The target is the chaperone modulator CbpM from Methylophaga pinxianii.

Target sequence: MLNLMHQSHHKNFREQVKKVTYDEICLRCALPAETLSEMIEYGVIEPLFSSNKEEPIYFSSSSLMRVNTAIRLCRDLEVNIAGAALAIELLDEIKLLRKNLNNLQN

Starting minibinder: PLEDVNFNPEQRKEGEALMEELAELYLKLSEEQQDIVDLGMKIIHEKYKNNPKKYLKALKGFVQIARAMARQ

This is the structural model for those sequences.
Amino acid sequence: MLNLMHQSHHKNFREQVKKVTYDEICLRCALPAETLSEMIEYGVIEPLFSSNKEEPIYFSSSSLMRVNTAIRLCRDLEVNIAGAALAIELLDEIKLLRKNLNNLQN
Amino acid sequence: PLEDVNFNPEQRKEGEALMEELAELYLKLSEEQQDIVDLGMKIIHEKYKNNPKKYLKALKGFVQIARAMARQ
């Protein structure tokens, strides 16, 4: 198994850059840890599953964009973090519904 | 409605006040915006019906969203 991954001539760059830690998000987004914890609580971002309790908690690198979107929503709409999380989910649901309508046309 | 959520009396009073404000805003919204409110309420209920504290926080946030829509 390990040899299979090492035998690839192309490093899996996507796997290496796809993860960020809790602390990296706080640093890069300039957030207090308490604010990020609330974003996790309301589902703005979701920790990646870990089978090893001793490893750091990781998030997808796309979480940086989701956190920044939530920050902008809080600032621009004057909503709380739960509201920003809901707004993001509404936008995702609207996109899915529009995609389904397009599929029915085909 | 809020009746399916196991609120304590203070939480229920707060939730009912929030729903009253949402209803007033709803009447000012376009049909498309009303559809968004309907969807948002469905999402809140499905996610938080068993967690009264989170339900209220999400409902407060949603009223804030509805105010922003009505400011048009």
């Amino acid at each position: 198994m390990l040899n299979l991954m090492h035998q690839s001539h192309h490093k899996n760059f996507r796997e290496q850059v796809k993860k960020v830690t809790y602390d990296e998000i706080c640093l890069r987004c300039a957030l207090p840890a308490e604010t990020l914890s609330e974003m996790i609580e309301y589902g703005v971002i979701e920790p990646l599953f870990s089978s090893n309790k001793e490893e750091p908690i990781y998030f997808s690198s796309s979480s940086l964009m989701r956190v920044n979107t939530a920050i902008r929503l809080c600032r621009d709409l004057e909503v709380n973090i739960a509201g920003a999380a809901l707004a993001i989910e509404l936008l995702d649901e609207i996109k899915l519904l529009r995609k389904n309508l397009n599929n029915l046309q085909n | 409605p809020l009746e399916d959520v196991n609120f304590n009396p203070e939480q229920r009073k707060e939730g009912e006040a929030l729903m009253e404000e949402l209803a007033e805003l709803y009447l000012k919204l376009s049909e498309e915006q009303q559809d968004i409110v309907d969807l948002g309420m469905k999402i809140i209920h499905e996610k938080y019906k068993n967690n009264p504290k989170k339900y209220l926080k999400a409902l407060k946030g949603f009223v804030q969203i509805a105010r922003a829509m009505a400011r048009q």

Every structure and effect described here comes from computer prediction, not from measurement.

## Step 1: position 62

Phe62Arg ranks far lower than the starting design. The binder's Phe62, on helix 3, rests against the target's Leu86, and with arginine there the complex can no longer be modelled reliably. A charged group is probably a poor fit beside this nonpolar side chain. The starting sequence remains the working design.

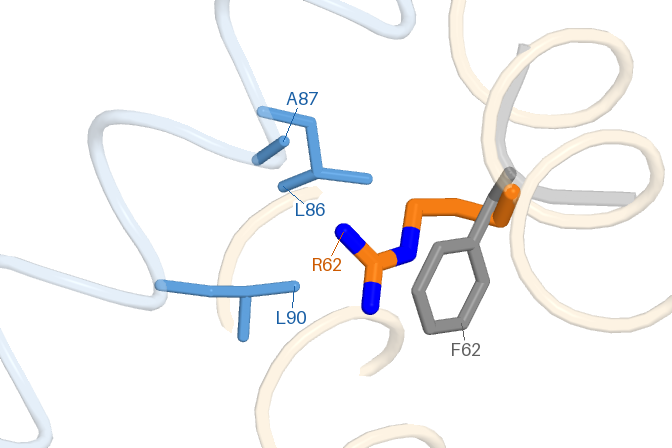
Phe62Arg laid onto the earlier pose near Leu86, Ala87 and Leu90, with the old side chain gray, the new one orange and target residues blue. Only one of the repeated predictions is pictured each time, with dashes for its possible hydrogen bonds; the text counts only contacts that most of the models share.

## Step 2: positions 39 and 68

Leu39Glu/Ala68Arg underperforms badly in silico and is dropped. On binder helix 2, Glu39 still lies against the target's Leu90 and Glu93, but now brings one negative charge close to another. Arg68 contacts the target's Leu77 more fully than alanine does, hydrogen bonds to its backbone and forms a salt bridge with Glu78. Those gains make the repulsion at 39 the likelier culprit, though neither mutation is tested alone.

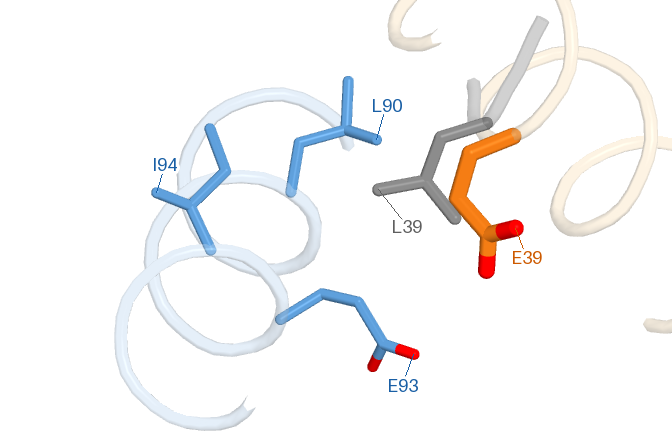
Leu39Glu beside the target's Leu90, Glu93 and Ile94.

## Step 3: positions 48 and 65

Tyr48Ile/Ile65Val is predicted to bind much worse, so it is not kept. In the working design, Tyr48 leans on the target's Tyr42, while Ile65 covers its Gly83 and Ala87. The variant yields no trustworthy placement. Both replacements are smaller and may leave gaps, but their effects cannot be separated.

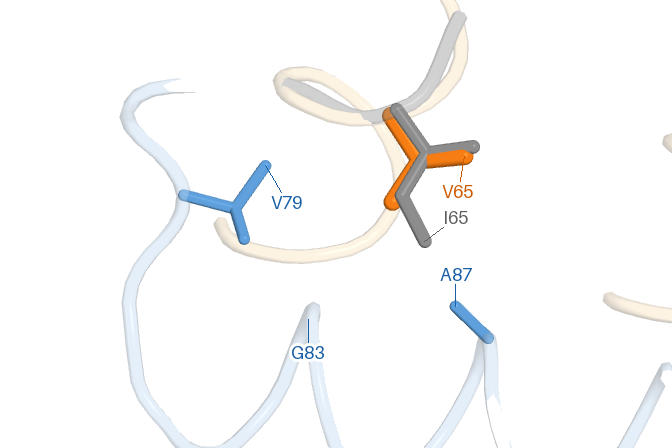
Ile65Val near the target's Val79, Gly83 and Ala87.

## Step 4: positions 58 and 64

Ala58Phe/Gln64Leu ranks lower and is set aside. Where the binder's Ala58 only grazes the target's Ala82, phenylalanine reaches Tyr42, Ala82 and Leu86. Leu64 keeps glutamine's contact with the target's Val79, but its side chain cannot hydrogen bond to the Asn80 backbone. The salt bridge from binder Lys57 to target Glu38 also disappears. The added nonpolar contact apparently fails to make up for the other changes.

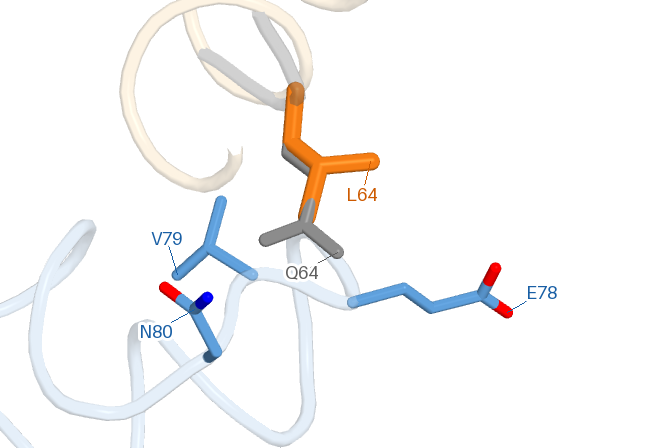
Gln64Leu beside the target's Glu78, Val79 and Asn80.

## Step 5: position 64

With Gln64Phe, the binder is predicted to bind far worse, and the working design keeps glutamine. No dependable pose emerges. Phenylalanine cannot offer a hydrogen bond to the target's Asn80 backbone, and its rigid ring may also sit awkwardly against the loop carrying that residue.

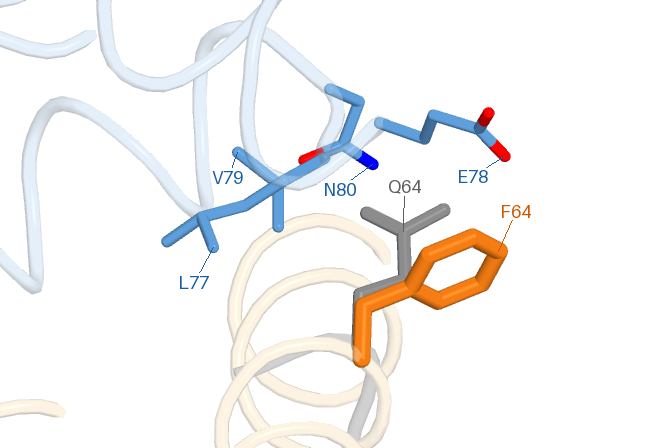
Gln64Phe near the target's Leu77, Glu78, Val79 and Asn80.

## Step 6: positions 36 and 71

Ile36Val/Arg71Leu ranks about level with the working design and is not adopted. Shortening binder residue 36 reduces its packing against the target's Leu90 and Ile94 to a light touch. Leu71 gives up arginine's faint contact with the target's Leu77. Neither contact seems to contribute much.

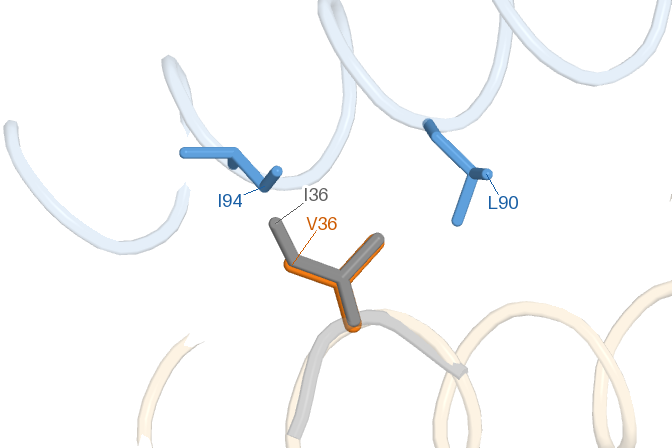
Ile36Val beside the target's Leu90 and Ile94.

## Step 7: position 57

Lys57Glu makes little difference in silico, so lysine stays. The reversal replaces a salt bridge to the target's Glu38 with neighbouring like charges. However, Glu57 still packs against the target's Tyr42 and Ala82, keeps the hydrogen bond from its own backbone to Asn80, and adds another to that residue. The new bond may offset the repulsion, or the salt bridge may simply be worth little.

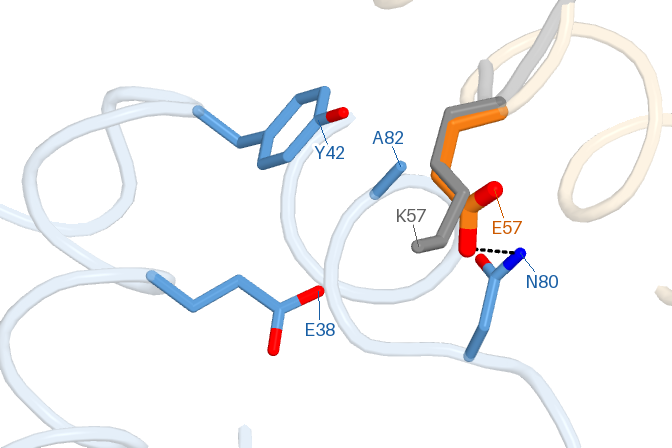
Lys57Glu among the target's Glu38, Tyr42, Asn80 and Ala82.

## Step 8: positions 40 and 71

Gly40Val/Arg71Val ranks far lower and is discarded. The binder's Gly40 just brushes the target's Leu86 and Leu90, and the variant cannot be placed with confidence. Since step 6 removes Arg71 at little apparent cost, suspicion falls on Val40, whose branched side chain may not fit where the helices approach each other.

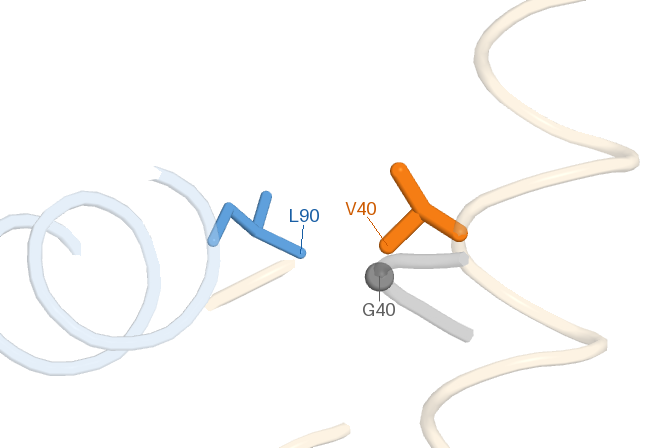
Gly40Val near the target's Leu90.

## Step 9: positions 30 and 62

Ser30Thr/Phe62Leu outperforms the working design in silico and takes its place. Binder residue 30 lies in a loop and makes no lasting target contact in either form. Leu62 keeps the contact with the target's Leu86, while other helix 3 residues gain partners: Ile65 reaches Leu86, Ala68 packs against Leu77, and Arg71 forms a salt bridge with Glu78. Removing the bulky ring may let the helix settle more snugly, though a contribution from Thr30 cannot be excluded.

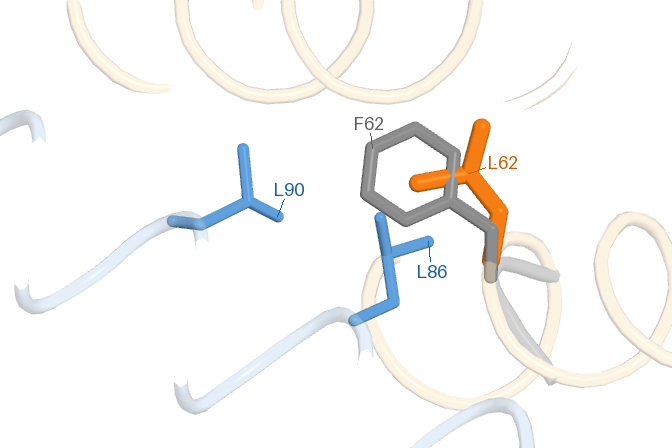
Phe62Leu beside the target's Leu86 and Leu90.

## Step 10: position 64

Gln64Thr underperforms by a wide margin in silico and is dropped. Threonine still touches the target's Val79, but the hydrogen bond to the Asn80 backbone is gone. The binder's Ile65 also loses the target's Gly83 and Leu86, and Ala68 loses Leu77. A new hydrogen bond from binder Lys47 to the target's Tyr42 backbone does not compensate. Together with the leucine and phenylalanine variants, this suggests that position 64 needs both glutamine's polar tip and its reach.

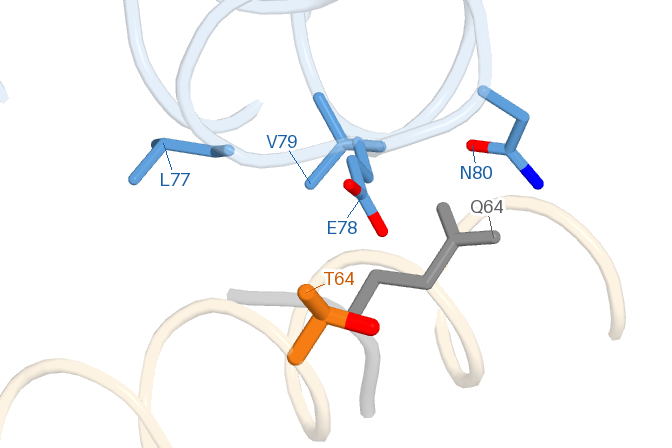
Gln64Thr beside the target's Leu77, Glu78, Val79 and Asn80.

## Step 11: position 61

Gly61Gln is predicted to bind far worse, and glycine is retained. The binder's Gly61 lightly touches the target's Val79, Asn80 and Gly83, whereas the variant has no reliable bound arrangement. Sparse contacts need not mean spare room: glycine probably allows a close approach that a long side chain would block.

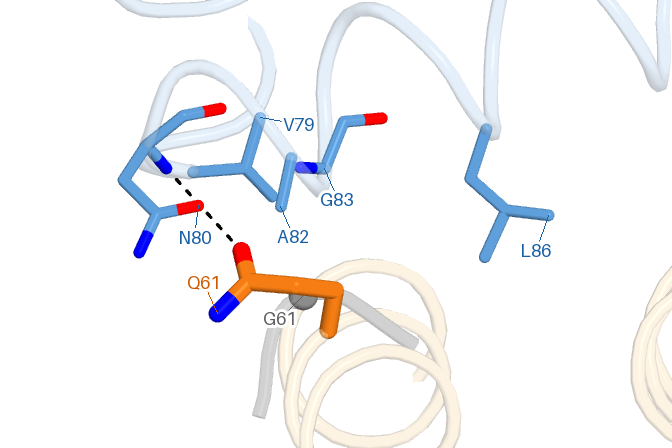
Gly61Gln near the target's Val79, Asn80, Ala82, Gly83 and Leu86.

## Step 12: position 58

Ala58Thr ranks higher and becomes the working design. Alanine only skims the target's Ala82 and Leu86, while threonine packs properly against Leu86, although the binder's Ile65 loses contact with target Gly83. The slightly larger side chain probably fills a small gap. As the only mutation in this step, it can take the credit.

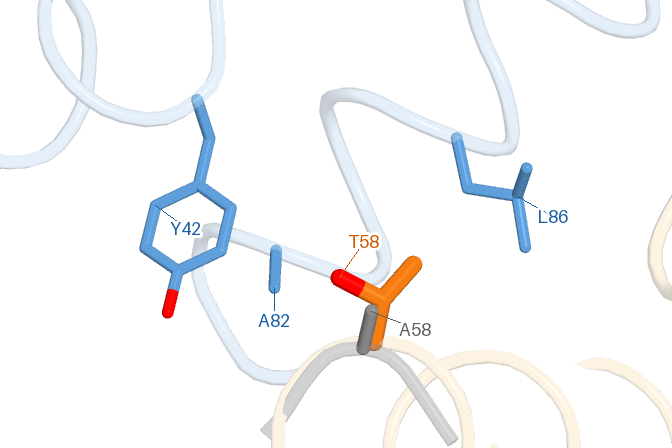
Ala58Thr beside the target's Tyr42, Ala82 and Leu86.

## Step 13: position 10

Glu10Ala leaves the ranking essentially unchanged and is not carried forward. This position on binder helix 1 has no steady contact with the target before or after, which fits the lack of effect.

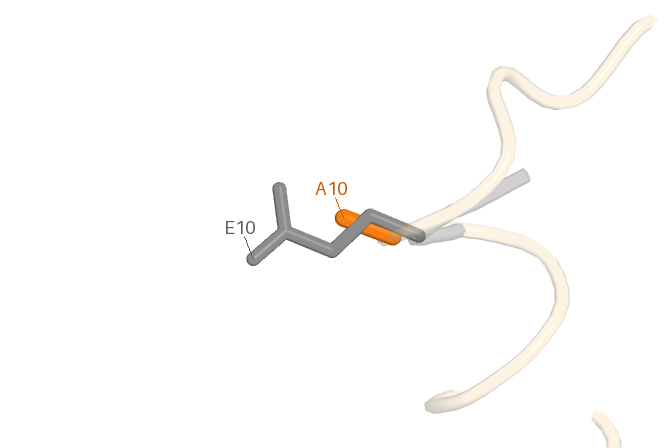
Glu10Ala, with no target residue close enough to draw.

## Step 14: positions 62 and 71

Leu62Ala/Arg71Asn is predicted to bind about as well as the working design, which stays as it is. Ala62 scarcely reaches the target's Leu86, and Asn71 loses the salt bridge with its Glu78. Both contacts therefore look dispensable. That fits the idea that the gain in step 9 owes more to removing phenylalanine than to leucine's own packing.

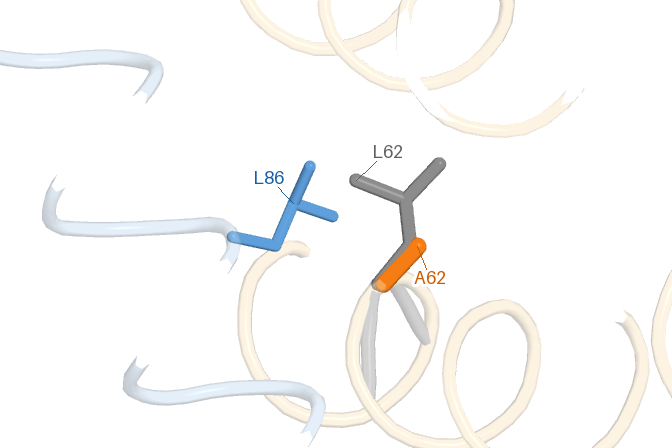
Leu62Ala beside the target's Leu86.

## Step 15: positions 62 and 65

Leu62Met/Ile65Thr underperforms in silico and is not kept. Met62 preserves the contact with the target's Leu86. Thr65, however, loses isoleucine's packing against Leu86 and Ala87 and merely grazes Val79, while the binder's Ile36 comes away from target Leu90. Since position 62 tolerates even alanine, the smaller, more polar residue at 65 is the more plausible cause.

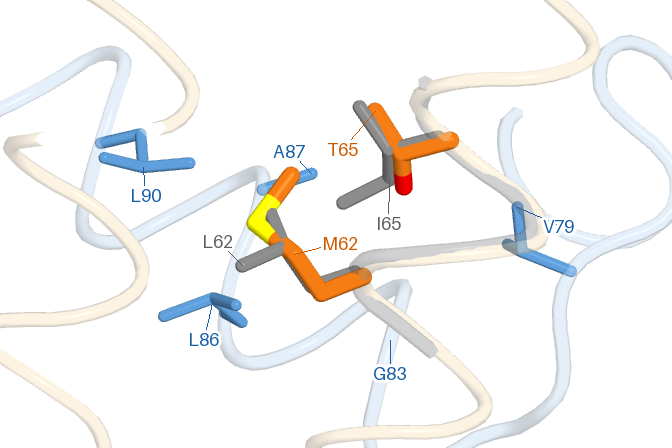
Ile65Thr and Leu62Met near the target's Val79, Gly83, Leu86, Ala87 and Leu90.

## Step 16: positions 32 and 61

Glu32Lys/Gly61Glu ranks far below the working design and is discarded. No convincing complex is modelled. The binder's Glu32 has no stable target contact to lose, whereas Gly61 faces the target's Val79, Asn80 and Gly83. Glutamate is close to glutamine in size, so the crowding inferred in step 11 could explain this result too.

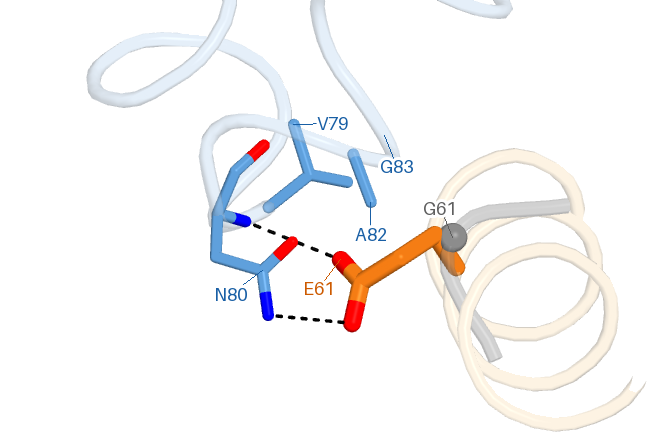
Gly61Glu near the target's Val79, Asn80, Ala82 and Gly83.

## Step 17: positions 48 and 54

For Tyr48Phe/Lys54Glu, the prediction is much worse binding, so neither mutation is kept. Phe48 packs against the target's Tyr42, which Tyr48 now only brushes. Lys54 lies along the target's Glu41 and Tyr42 and hydrogen bonds to the Glu41 backbone. Glu54 keeps the Tyr42 contact but loses that bond and puts a negative charge near Glu41. This reversal is the likelier cause, and unlike the one in step 7, it brings no replacement hydrogen bond.

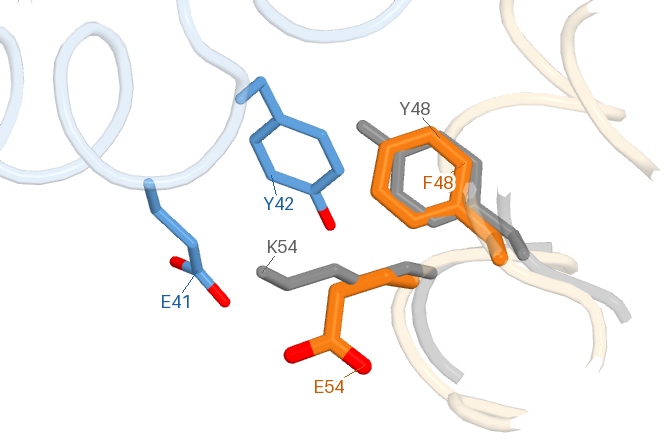
Lys54Glu and Tyr48Phe beside the target's Glu41 and Tyr42.

## Step 18: positions 43 and 58

Ile43Tyr/Thr58Ala ranks lower, leaving the working design unchanged. Tyr43 keeps isoleucine's contacts with the target's Leu86 and Glu89 but loses Leu90, as does the binder's Ile36. Ala58 again barely reaches the target's Ala82 and Leu86. Restored packing of binder Tyr48 on Tyr42 and Ile65 on Gly83 is not enough. Undoing the gain from step 12 could account for the drop, so tyrosine's own effect is uncertain.

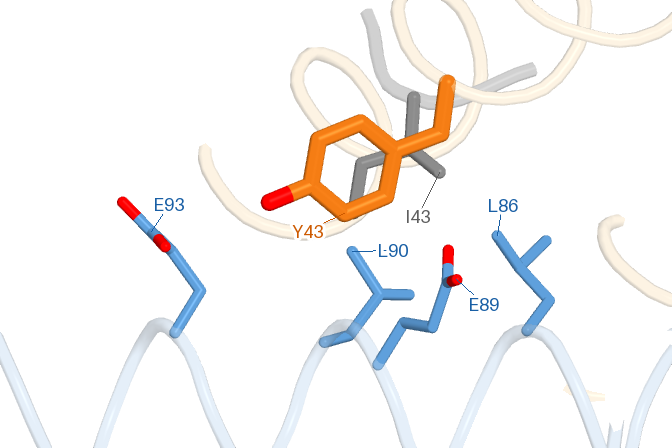
Ile43Tyr beside the target's Leu86, Glu89, Leu90 and Glu93.

## Step 19: positions 35 and 60

Asp35Ala/Lys60Glu is predicted to bind better and becomes the working design. Binder residue 35 makes no steady target contact either way, and residue 60 only brushes the target's Asn80 before and after. Elsewhere, the binder's Gln64 gains packing against Asn80, while Lys57 loses its salt bridge with target Glu38. These small shifts do not clearly explain the improvement, and neither mutation can be credited alone.

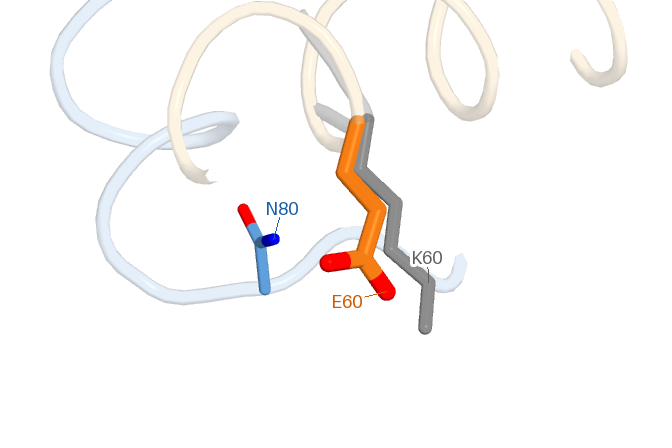
Lys60Glu beside the target's Asn80.

## The final design

The best design carries Ser30Thr/Asp35Ala/Ala58Thr/Lys60Glu/Phe62Leu. It ranks far higher than the start, and its interface is predicted with confidence.

Final sequence: PLEDVNFNPEQRKEGEALMEELAELYLKLTEEQQAIVDLGMKIIHEKYKNNPKKYLKTLEGLVQIARAMARQ

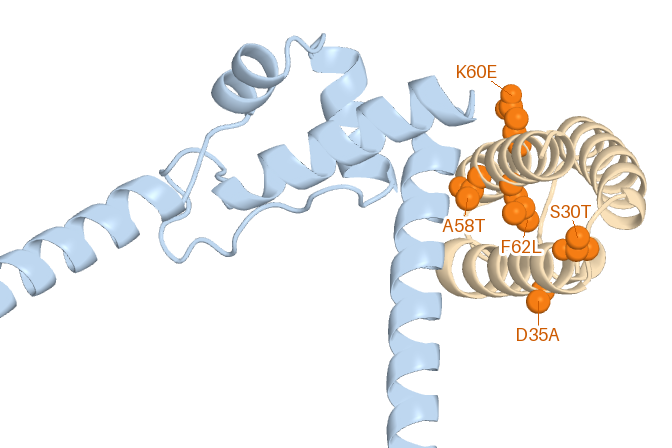
The final complex, with the target pale blue, the binder pale orange and side chains that differ from the start as orange spheres.

## What the target wants

The predictions favor nonpolar packing from binder helices 2 and 3 around the target's Leu86, Ala87 and Leu90. The binder's Leu39, Ile43, Ile44 and Ile65 supply much of it, and Thr58 adds a helpful, compact contact with Leu86. Position 62 does well with leucine and tolerates alanine, but not arginine. Glycine is favored at binder position 61 and probably at 40, where there seems to be little room.

Among polar contacts, the best supported is the hydrogen bond from binder Gln64 to the target's Asn80 backbone, since every variant replacing that glutamine ranks lower. Lys54, bonded to the target's Glu41 backbone, also seems worth keeping. The salt bridges made by binder residues 57 and 71 appear optional, while the one from Lys47 to target Glu89 is untested.

The predictions argue against long side chains at binder position 61 and, on evidence from paired mutations, against smaller residues at 65 and acidic ones at 39 and 54, where they face the target's Glu93 and Glu41.